A nanobody against a Xanthomonadaceae DUF1311 protein

A lone histidine sits in a loop at one edge of an otherwise largely helical site on our target, a DUF1311 domain-containing protein from Xanthomonadaceae. The binder is a nanobody, numbered sequentially along its chain and not by an antibody scheme. All structures and changes in binding described here are computed, and none has been checked by experiment.

Target sequence, possibly one domain of the protein: MKSFTTLLLLLAGAAHADDHWCDLPRAHPLDAAMAVAMEASGGVTVDMHDAQGVAFDGWDAELNRLYRNVMQQFGDGVRAITLRDAQRAWLAWDRAETRSDLAQQAEGGSSGPLMVTALATQRRRARACTLHDMQGEP

Starting nanobody: QVQLQESGGGLVQAGGSLRLSCVASGRDLRNDLWVWFRQAPGKERKFVAAILNSNTMYAESVKGRFTISRDNAKNTVHLQMNSLKPEDTAVYYCHSYSFDDGEEYWGKGTQVTVSS

Predicted structure:
Amino acid sequence: MKSFTTLLLLLAGAAHADDHWCDLPRAHPLDAAMAVAMEASGGVTVDMHDAQGVAFDGWDAELNRLYRNVMQQFGDGVRAITLRDAQRAWLAWDRAETRSDLAQQAEGGSSGPLMVTALATQRRRARACTLHDMQGEP
Amino acid sequence: QVQLQESGGGLVQAGGSLRLSCVASGRDLRNDLWVWFRQAPGKERKFVAAILNSNTMYAESVKGRFTISRDNAKNTVHLQMNSLKPEDTAVYYCHSYSFDDGEEYWGKGTQVTVSS
């Protein structure tokens, strides 16, 4: 079923062959763990829910770590002030996307909650990469 | 410096139980990603279980038999292994990914041997 295939790809974070998060040389530990968990789940909803919890919490924590690092690097200047505003806007957008996803999935059946969480996880994973790229380049 | 140390391995008969512990020192890792892996002789290292916050994951081969848990007061992660089978024989490794410094940490491993 198309929804299950899409959900598995989002949870694994490896939709493209050879792609590692943020174009880094090695797979991110969260992506590596999720790839193993998704393979082991066999599409069972309860197992996928557990794996999605680790993925969401993990990417949320990683996002916050990267944000702290960039803010520390930016200090007390205009870059820090404007990034804080951007991050607040991103959070508001993320919440609005989640509300929109929930409304759409309420008409979609038992797989809907997993898809909503998977999308929220991918938004965090993508934003984390943006923040990673903002860290001080050597 | 962060160090992970596993303990609790040993020899046990099939059907028995063991409880592994992994203690972290050098930094508080209690809120980070914790993973147990195992490696049988001549095989690749395989995922066993993971915990992050209140969320847990298990390899299919150990579900219902193994339980991962965390004791935050002691900066320790446990793996309770029940209904052990000869196929569970391996070196068990503790692994952590820190959301404080972005680094991975590995223990040296503890041997678990399950006899028929």
């Amino acid at each position: 079923m198309k929804s299950f295939t899409t959900l598995l790809l989002l949870l694994a974070g490896a939709a493209h062959a050879d792609d590692h998060w943020c174009d880094l040389p090695r797979a991110h530990p969260l992506d590596a763990a999720m790839a193993v968990a998704m393979e082991a789940s066999g599409g069972v909803t309860v197992d996928m829910h557990d794996a999605q919890g680790v993925a969401f919490d993990g990417w949320d924590a990683e996002l916050n770590r990267l944000y702290r690092n960039v803010m520390q690097q930016f200090g007390d200047g205009v870059r820090a002030i404007t990034l804080r505003d951007a991050q607040r806007a991103w959070l508001a957008w993320d919440r609005a996307e989640t509300r929109s996803d929930l409304a759409q999935q309420a008409e979609g059946g038992s797989s809907g909650p997993l898809m909503v969480t998977a999308l929220a996880t991918q938004r965090r994973r993508a934003r984390a990469c943006t923040l990673h790229d903002m860290q001080g380049e050597p | 410096q962060v160090q992970l140390q596993e303990s609790g391995g040993g020899l046990v008969q099939a059907g028995g139980s063991l409880r592994l512990s992994c203690v972290a020192s050098g930094r508080d890792l209690r809120n980070d990603l914790w993973v147990w892996f195992r490696q049988a002789p001549g095989k690749e290292r395989k995922f066993v279980a993971a915990i992050l916050n209140s969320n847990t994951m298990y390899a299919e081969s150990v579900k219902g038999r193994f339980t991962i848990s965390r004791d935050n007061a002691k900066n320790t992660v446990h793996l309770q292994m029940n209904s052990l089978k000869p196929e569970d024989t391996a070196v068990y490794y503790c692994h952590s990914y820190s959301f404080d410094d972005g680094e991975e940490y590995w223990g040296k491993g503890t041997q678990v041997t399950v006899s028929s």

At the outset, the nanobody's CDR3 lays Y97 against target H28, P29 and E62, with F99 nearby. CDR2 covers the helix bearing target V54 and D57, while framework residues F47 and K63 reach target V36 and D47, respectively. Every swap is in the nanobody, and each variant is built from and compared with the best design so far, the incumbent.

1. With D28->P in CDR1, computed binding goes up. Neither residue makes a lasting contact with the target, but elsewhere the nanobody's F37 now meets target V36, and its Y97 gains a hydrogen bond to target R65. Proline restricts the backbone and might shift the loop, though the contacts offer no direct explanation. This variant becomes the incumbent.

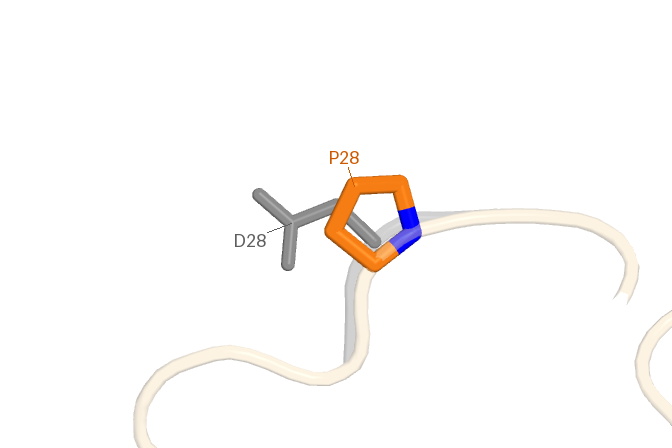
D28->P, with no target residue near enough to draw; close-ups show old side chains in gray, new ones in orange and target residues in blue. Here and below, any dashes link polar atoms that lie close in one sampled model; the text goes by what most predictions agree on, which may be fewer bonds.

2. F99->W + E104->T, both in CDR3, sends computed binding sharply down. F99 had rested among target L30, G58, A61 and E62, its backbone hydrogen-bonded to R68. The nanobody now adopts another pose, with tryptophan against target L24 and R26 through P29, and T104 loses the glutamate's contact with target P29. The larger ring may not fit the original seat, but the swaps cannot be judged separately.

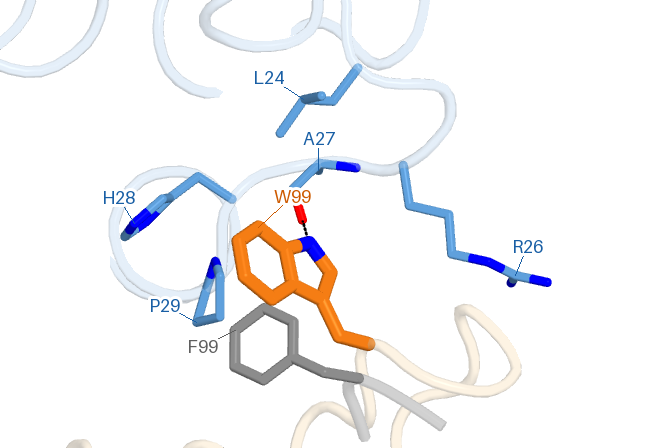
F99->W beside target L24, R26, A27, H28 and P29, with the old binder laid onto the new pose.

3. After N55->S in CDR2, the modelled interface deteriorates. Serine still touches target G53 and V54 but lacks the asparagine's hydrogen bond to target D57, and the nanobody's N53 loses its bond to that aspartate too. In this setting, leaving the carboxylate without those partners is the likely cost.

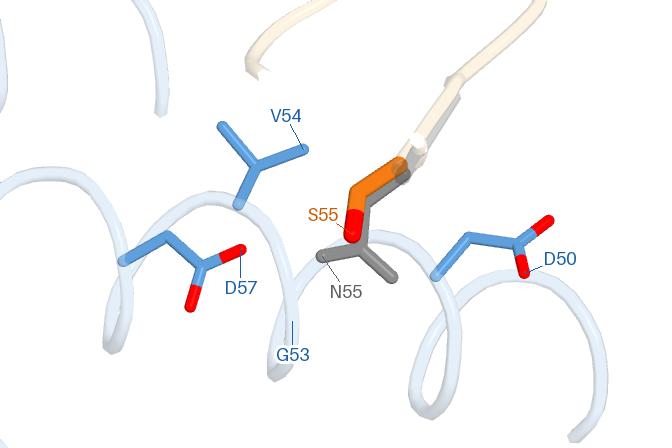
N55->S with target D50, G53, V54 and D57.

4. S98->T + G102->D in CDR3 makes computed binding go down steeply. Both original residues only graze target R65, and the variant has no reliable placement on the target. An aspartate near an arginine looks attractive, but replacing glycine and adding a branched side chain could each disturb the loop's shape.

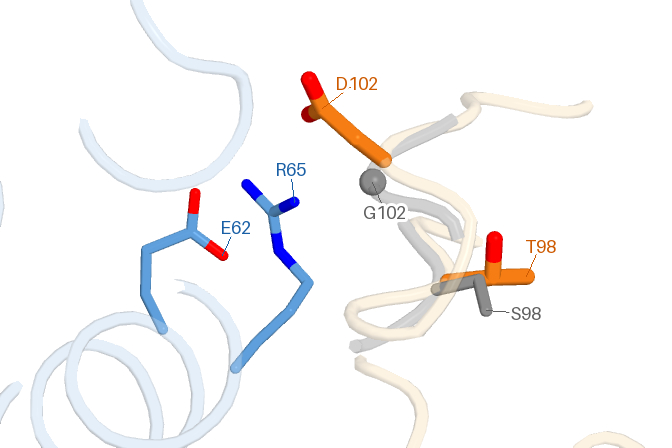
S98->T + G102->D near target E62 and R65.

5. The modelled interface improves with M57->S in CDR2. Methionine had stretched across target M34, A37, A51 and V54, whereas serine sits against D50 and A51. The nanobody's K63 gains a salt bridge to target D50, its N55 a hydrogen bond to the backbone of target G53, and its Y97 a contact with target L30, although the bond from Y97 to R65 goes. A smaller side chain plausibly lets the neighbours settle better against the helices. S57 is carried forward.

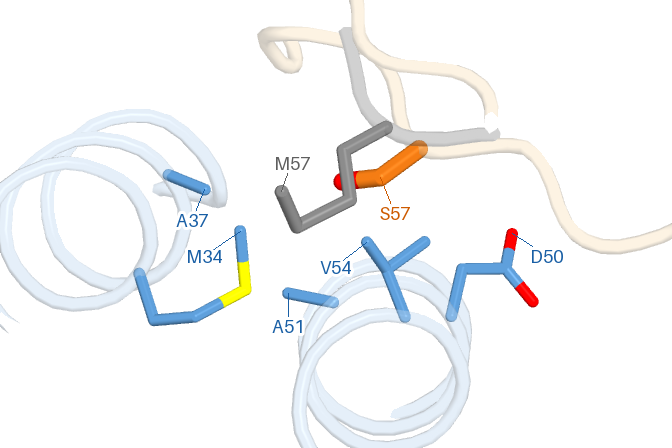
M57->S among target M34, A37, D50, A51 and V54.

6. N55->S, now alongside S57, leaves computed binding essentially unchanged. Serine trades the asparagine's contact and hydrogen bond with target G53 for a contact with V54, and this time it keeps the hydrogen bond to D57. That may be why the penalty of variant 3 does not recur. The incumbent stays, with N55.

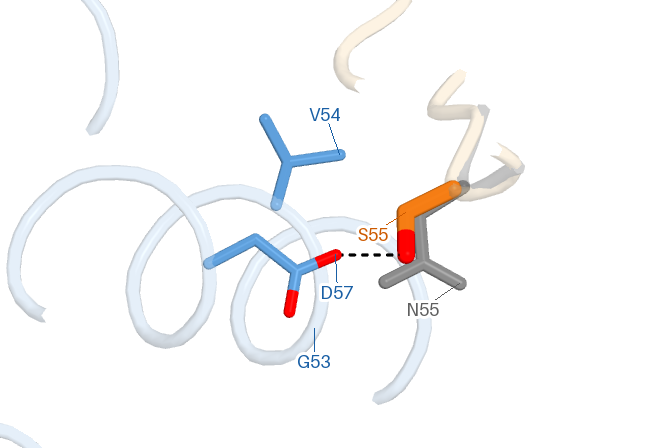
N55->S with target G53, V54 and D57.

7. Computed binding goes up with W34->V + N55->S. Serine again touches target V54 and bonds to D57, while position 34 in CDR1 has no persistent target contact as either residue. Since the serine alone is neutral in variant 6, the gain points to valine, by itself or in combination. It may act through the nanobody's own packing, which these contacts do not reveal. Both swaps enter the incumbent.

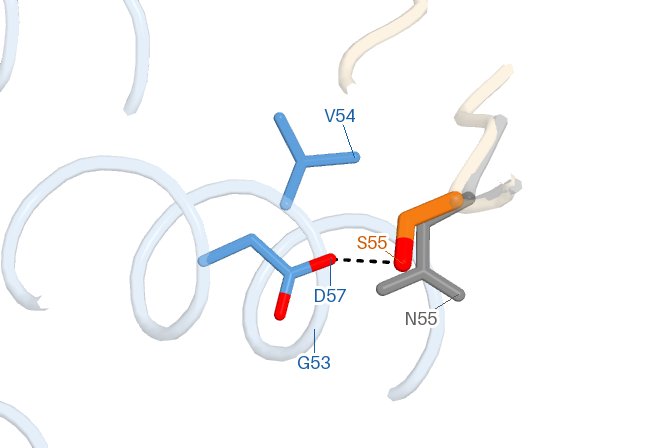
The N55->S swap with target G53, V54 and D57.

8. Under S98->I in CDR3, the modelled interface deteriorates badly. Serine had only brushed target R65; isoleucine finds no stable contact, and the nanobody binds the model target in a different pose. Threonine in variant 4 also branches close to the backbone, so this position between Y97 and F99 may need a small, unbranched residue.

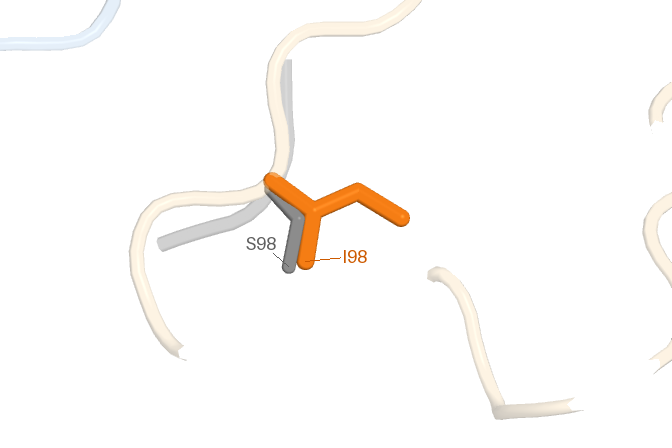
S98->I with the old binder laid onto the new pose and no target residue near enough to draw.

9. L33->Y in CDR1 brings computed binding down a long way. Leucine only skims target L30, A33 and V54, and tyrosine makes fuller contact with the same residues. More contact does not pay here, perhaps because a rigid ring with a polar tip suits this aliphatic patch poorly.

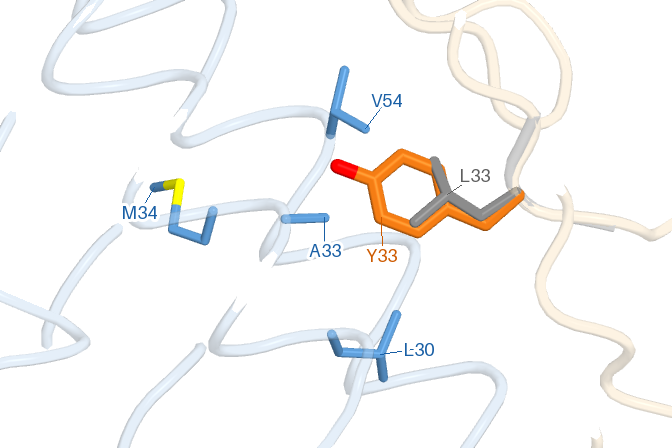
L33->Y facing target L30, A33, M34 and V54.

10. Reversing the first swap with P28->D leaves the modelled interface about level. Neither residue holds onto the target. Whatever proline contributes in variant 1 seems to matter little after the later swaps, but the incumbent retains it.

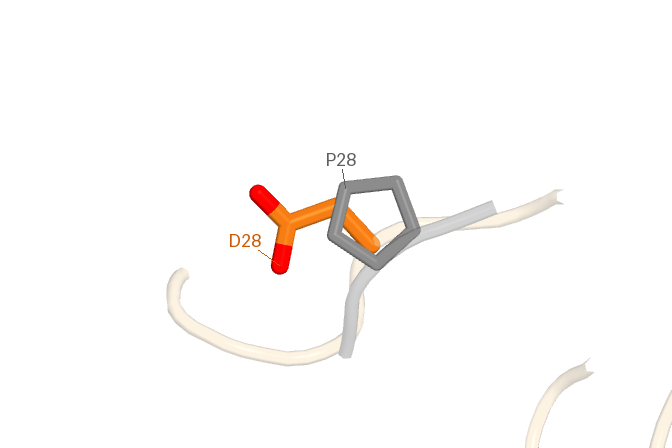
P28->D, with no target residue within drawing distance.

11. With S57->L + Y97->F, the modelled interface deteriorates markedly. Leucine in CDR2 adds target M34 and V46 to the serine's contacts. Phenylalanine in CDR3 stays against target H28, P29 and E62 but loses L30 and, having no hydroxyl, the hydrogen bond to E62. In the framework, E60 picks up target T45, but F47 and E60 both let go of target A40, and K63 no longer lies snugly against D47. Renewed bulk at 57, the missing hydroxyl or both could be responsible.

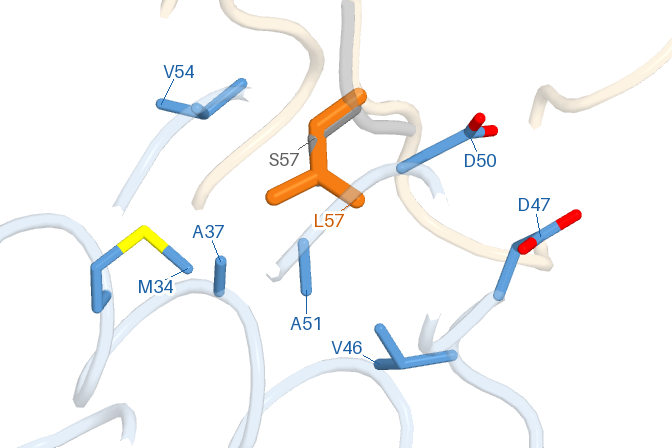
The S57->L swap among target M34, A37, V46, D47, D50, A51 and V54.

12. Computed binding goes far down for L33->P + G102->Y. The original leucine in CDR1 and glycine in CDR3 touch the target only lightly, the glycine at R65, and the variant cannot be placed with confidence. Proline removes a backbone hydrogen-bond donor and tyrosine fills a formerly open position, so either could distort its loop.

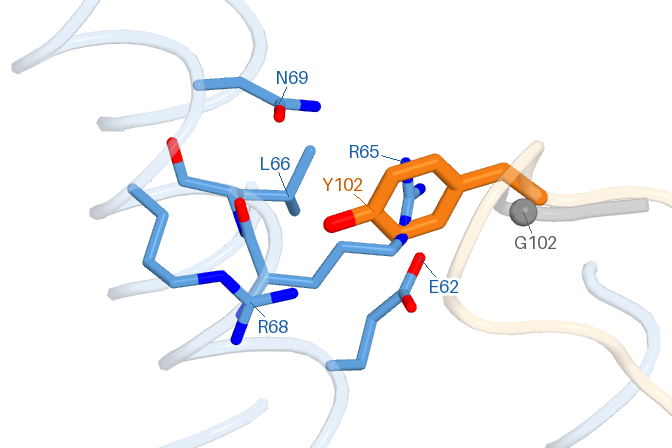
G102->Y near target E62, R65, L66, R68 and N69, with the variant laid onto the earlier pose.

13. Y97->V in CDR3 causes a large deterioration of the modelled interface. Tyrosine had spread over target H28, P29, L30 and E62 while hydrogen-bonding to that glutamate; with valine, no dependable binding mode emerges. A short hydrophobic side chain presumably cannot span this surface or reach the carboxylate.

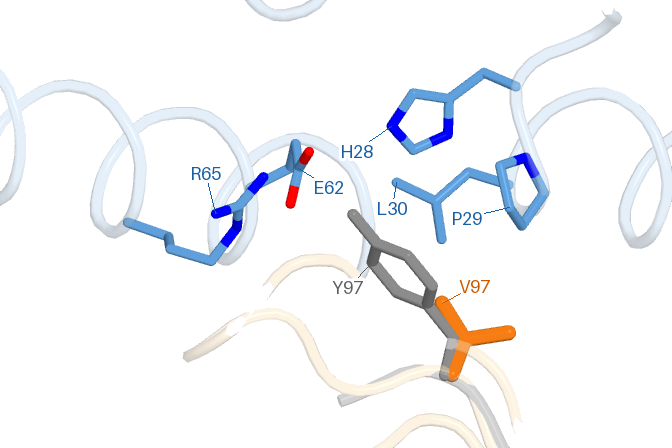
Y97->V by target H28, P29, L30, E62 and R65, with the variant laid onto the earlier pose.

14. With Y97->S, computed binding goes down heavily. The complex again has no well-defined arrangement. Serine offers a hydroxyl, but probably too near the backbone to reach target E62, and it has no ring to cover H28, P29 and L30.

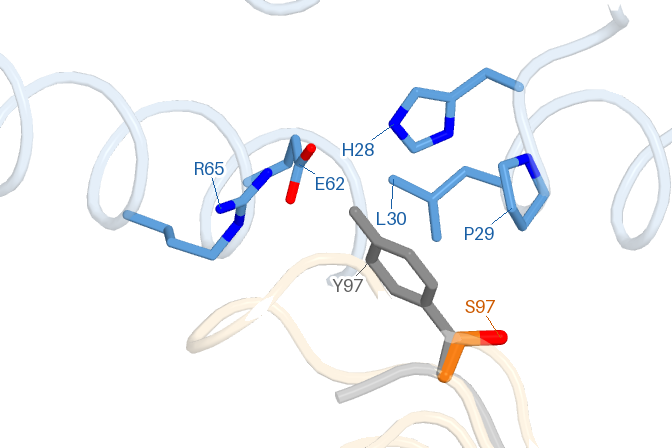
Y97->S by target H28, P29, L30, E62 and R65, with the variant superposed on the earlier pose.

15. The modelled interface deteriorates severely with S55->A + Y97->A. These swaps remove the hydroxyls that bond to target D57 and E62, along with the tyrosine ring, and the nanobody's position becomes uncertain. Given variants 13 and 14, losing Y97 could well suffice, so we learn little about alanine at 55.

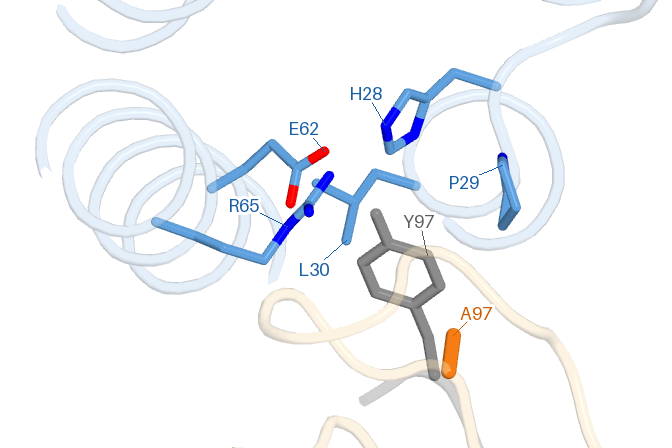
The Y97->A swap by target H28, P29, L30, E62 and R65, with the variant laid onto the earlier pose.

16. F99->M + E104->L in CDR3 takes computed binding down substantially. No trustworthy pose remains to replace the one with F99 over target G58 and A61 and E104 against target P29. Small helix residues leave a flat surface that should suit a phenyl ring better than a flexible methionine. As in variant 2, however, both positions change together.

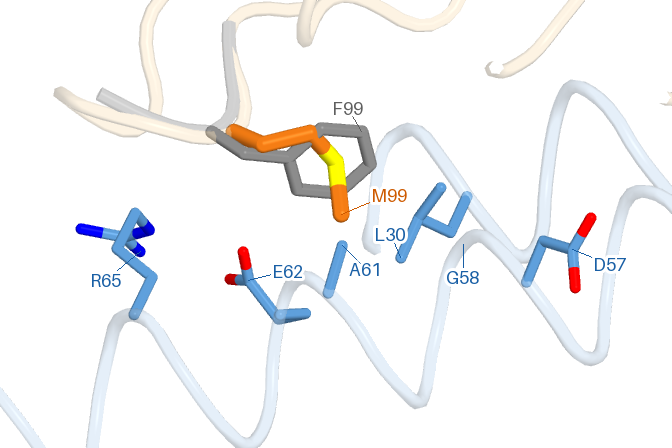
F99->M near target L30, D57, G58, A61, E62 and R65, with the variant laid onto the earlier pose.

17. For D100->N + G102->S in CDR3, the modelled interface deteriorates greatly. Both original residues lie at the fringe of target R65, and the variant yields no convincing placement. Losing the negative charge near that arginine might matter. So might the glycine's backbone freedom, since every variant replacing it fares poorly, though always with a second swap.

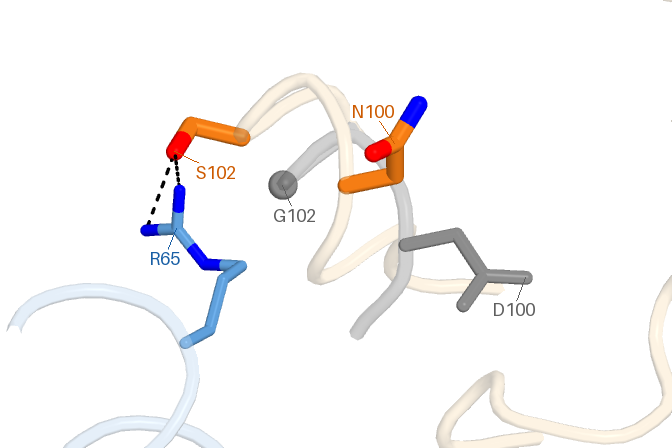
D100->N + G102->S beside target R65.

18. T56->F + Y58->F in CDR2 makes no appreciable difference to computed binding. Position 56 just grazes target D50 and V54 as either residue, position 58 stays off the target, and the nanobody's E60 gains a contact with target S41. These side chains seem to lie outside the working interface, and the incumbent stands.

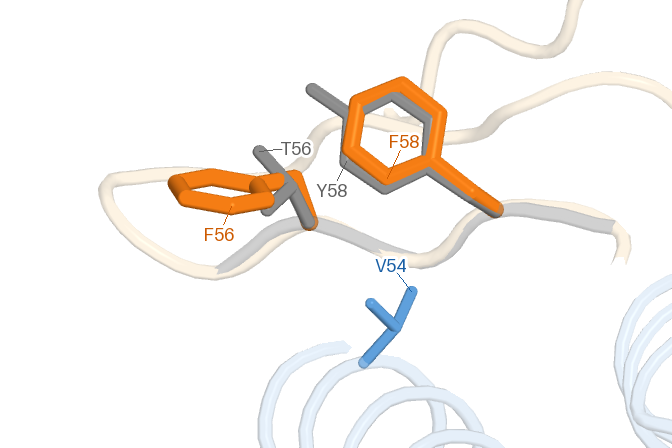
T56->F + Y58->F near target V54.

The best design overall is variant 7, carrying D28->P + W34->V + N55->S + M57->S. Its computed binding is far above that of the start, and its interface is predicted with confidence.

Final nanobody: QVQLQESGGGLVQAGGSLRLSCVASGRPLRNDLVVWFRQAPGKERKFVAAILNSSTSYAESVKGRFTISRDNAKNTVHLQMNSLKPEDTAVYYCHSYSFDDGEEYWGKGTQVTVSS

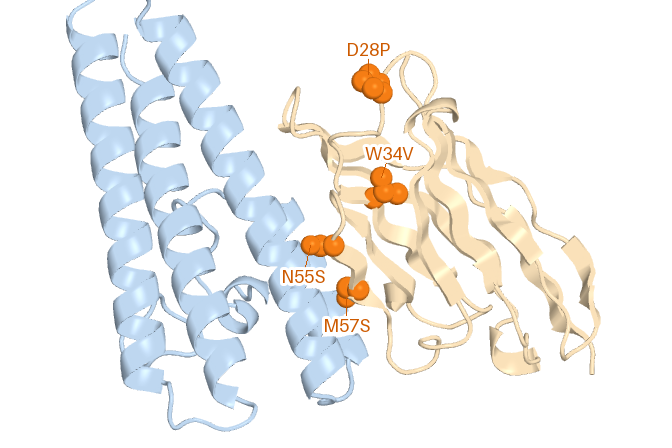
The final complex, with the target pale blue, the binder pale orange and side chains that differ from the start as orange spheres.

For this target, the predictions favor a tyrosine at nanobody position 97, covering target H28, P29 and L30 and bonding to E62. Beside it, they favor keeping F99 over target G58 and A61 and E104 against P29, although those two are only tested together. In CDR2, they favor a small serine at 57 against target D50 and A51, and a serine or asparagine at 55 that can bond to D57, which L52 also touches. The framework completes the modelled interface: F37 and F47 cover the hydrophobic surface around target V36, the backbone of E60 bonds to A40, and K63 pairs with acidic D47 and D50. Away from the contacts, valine is favored at 34, at least alongside S55.

The predictions argue against shortening position 97, putting tyrosine at 33 or placing a branched residue at 98. Less certainly, they discourage restoring bulk at 57 or replacing G102, even though that glycine scarcely meets the target.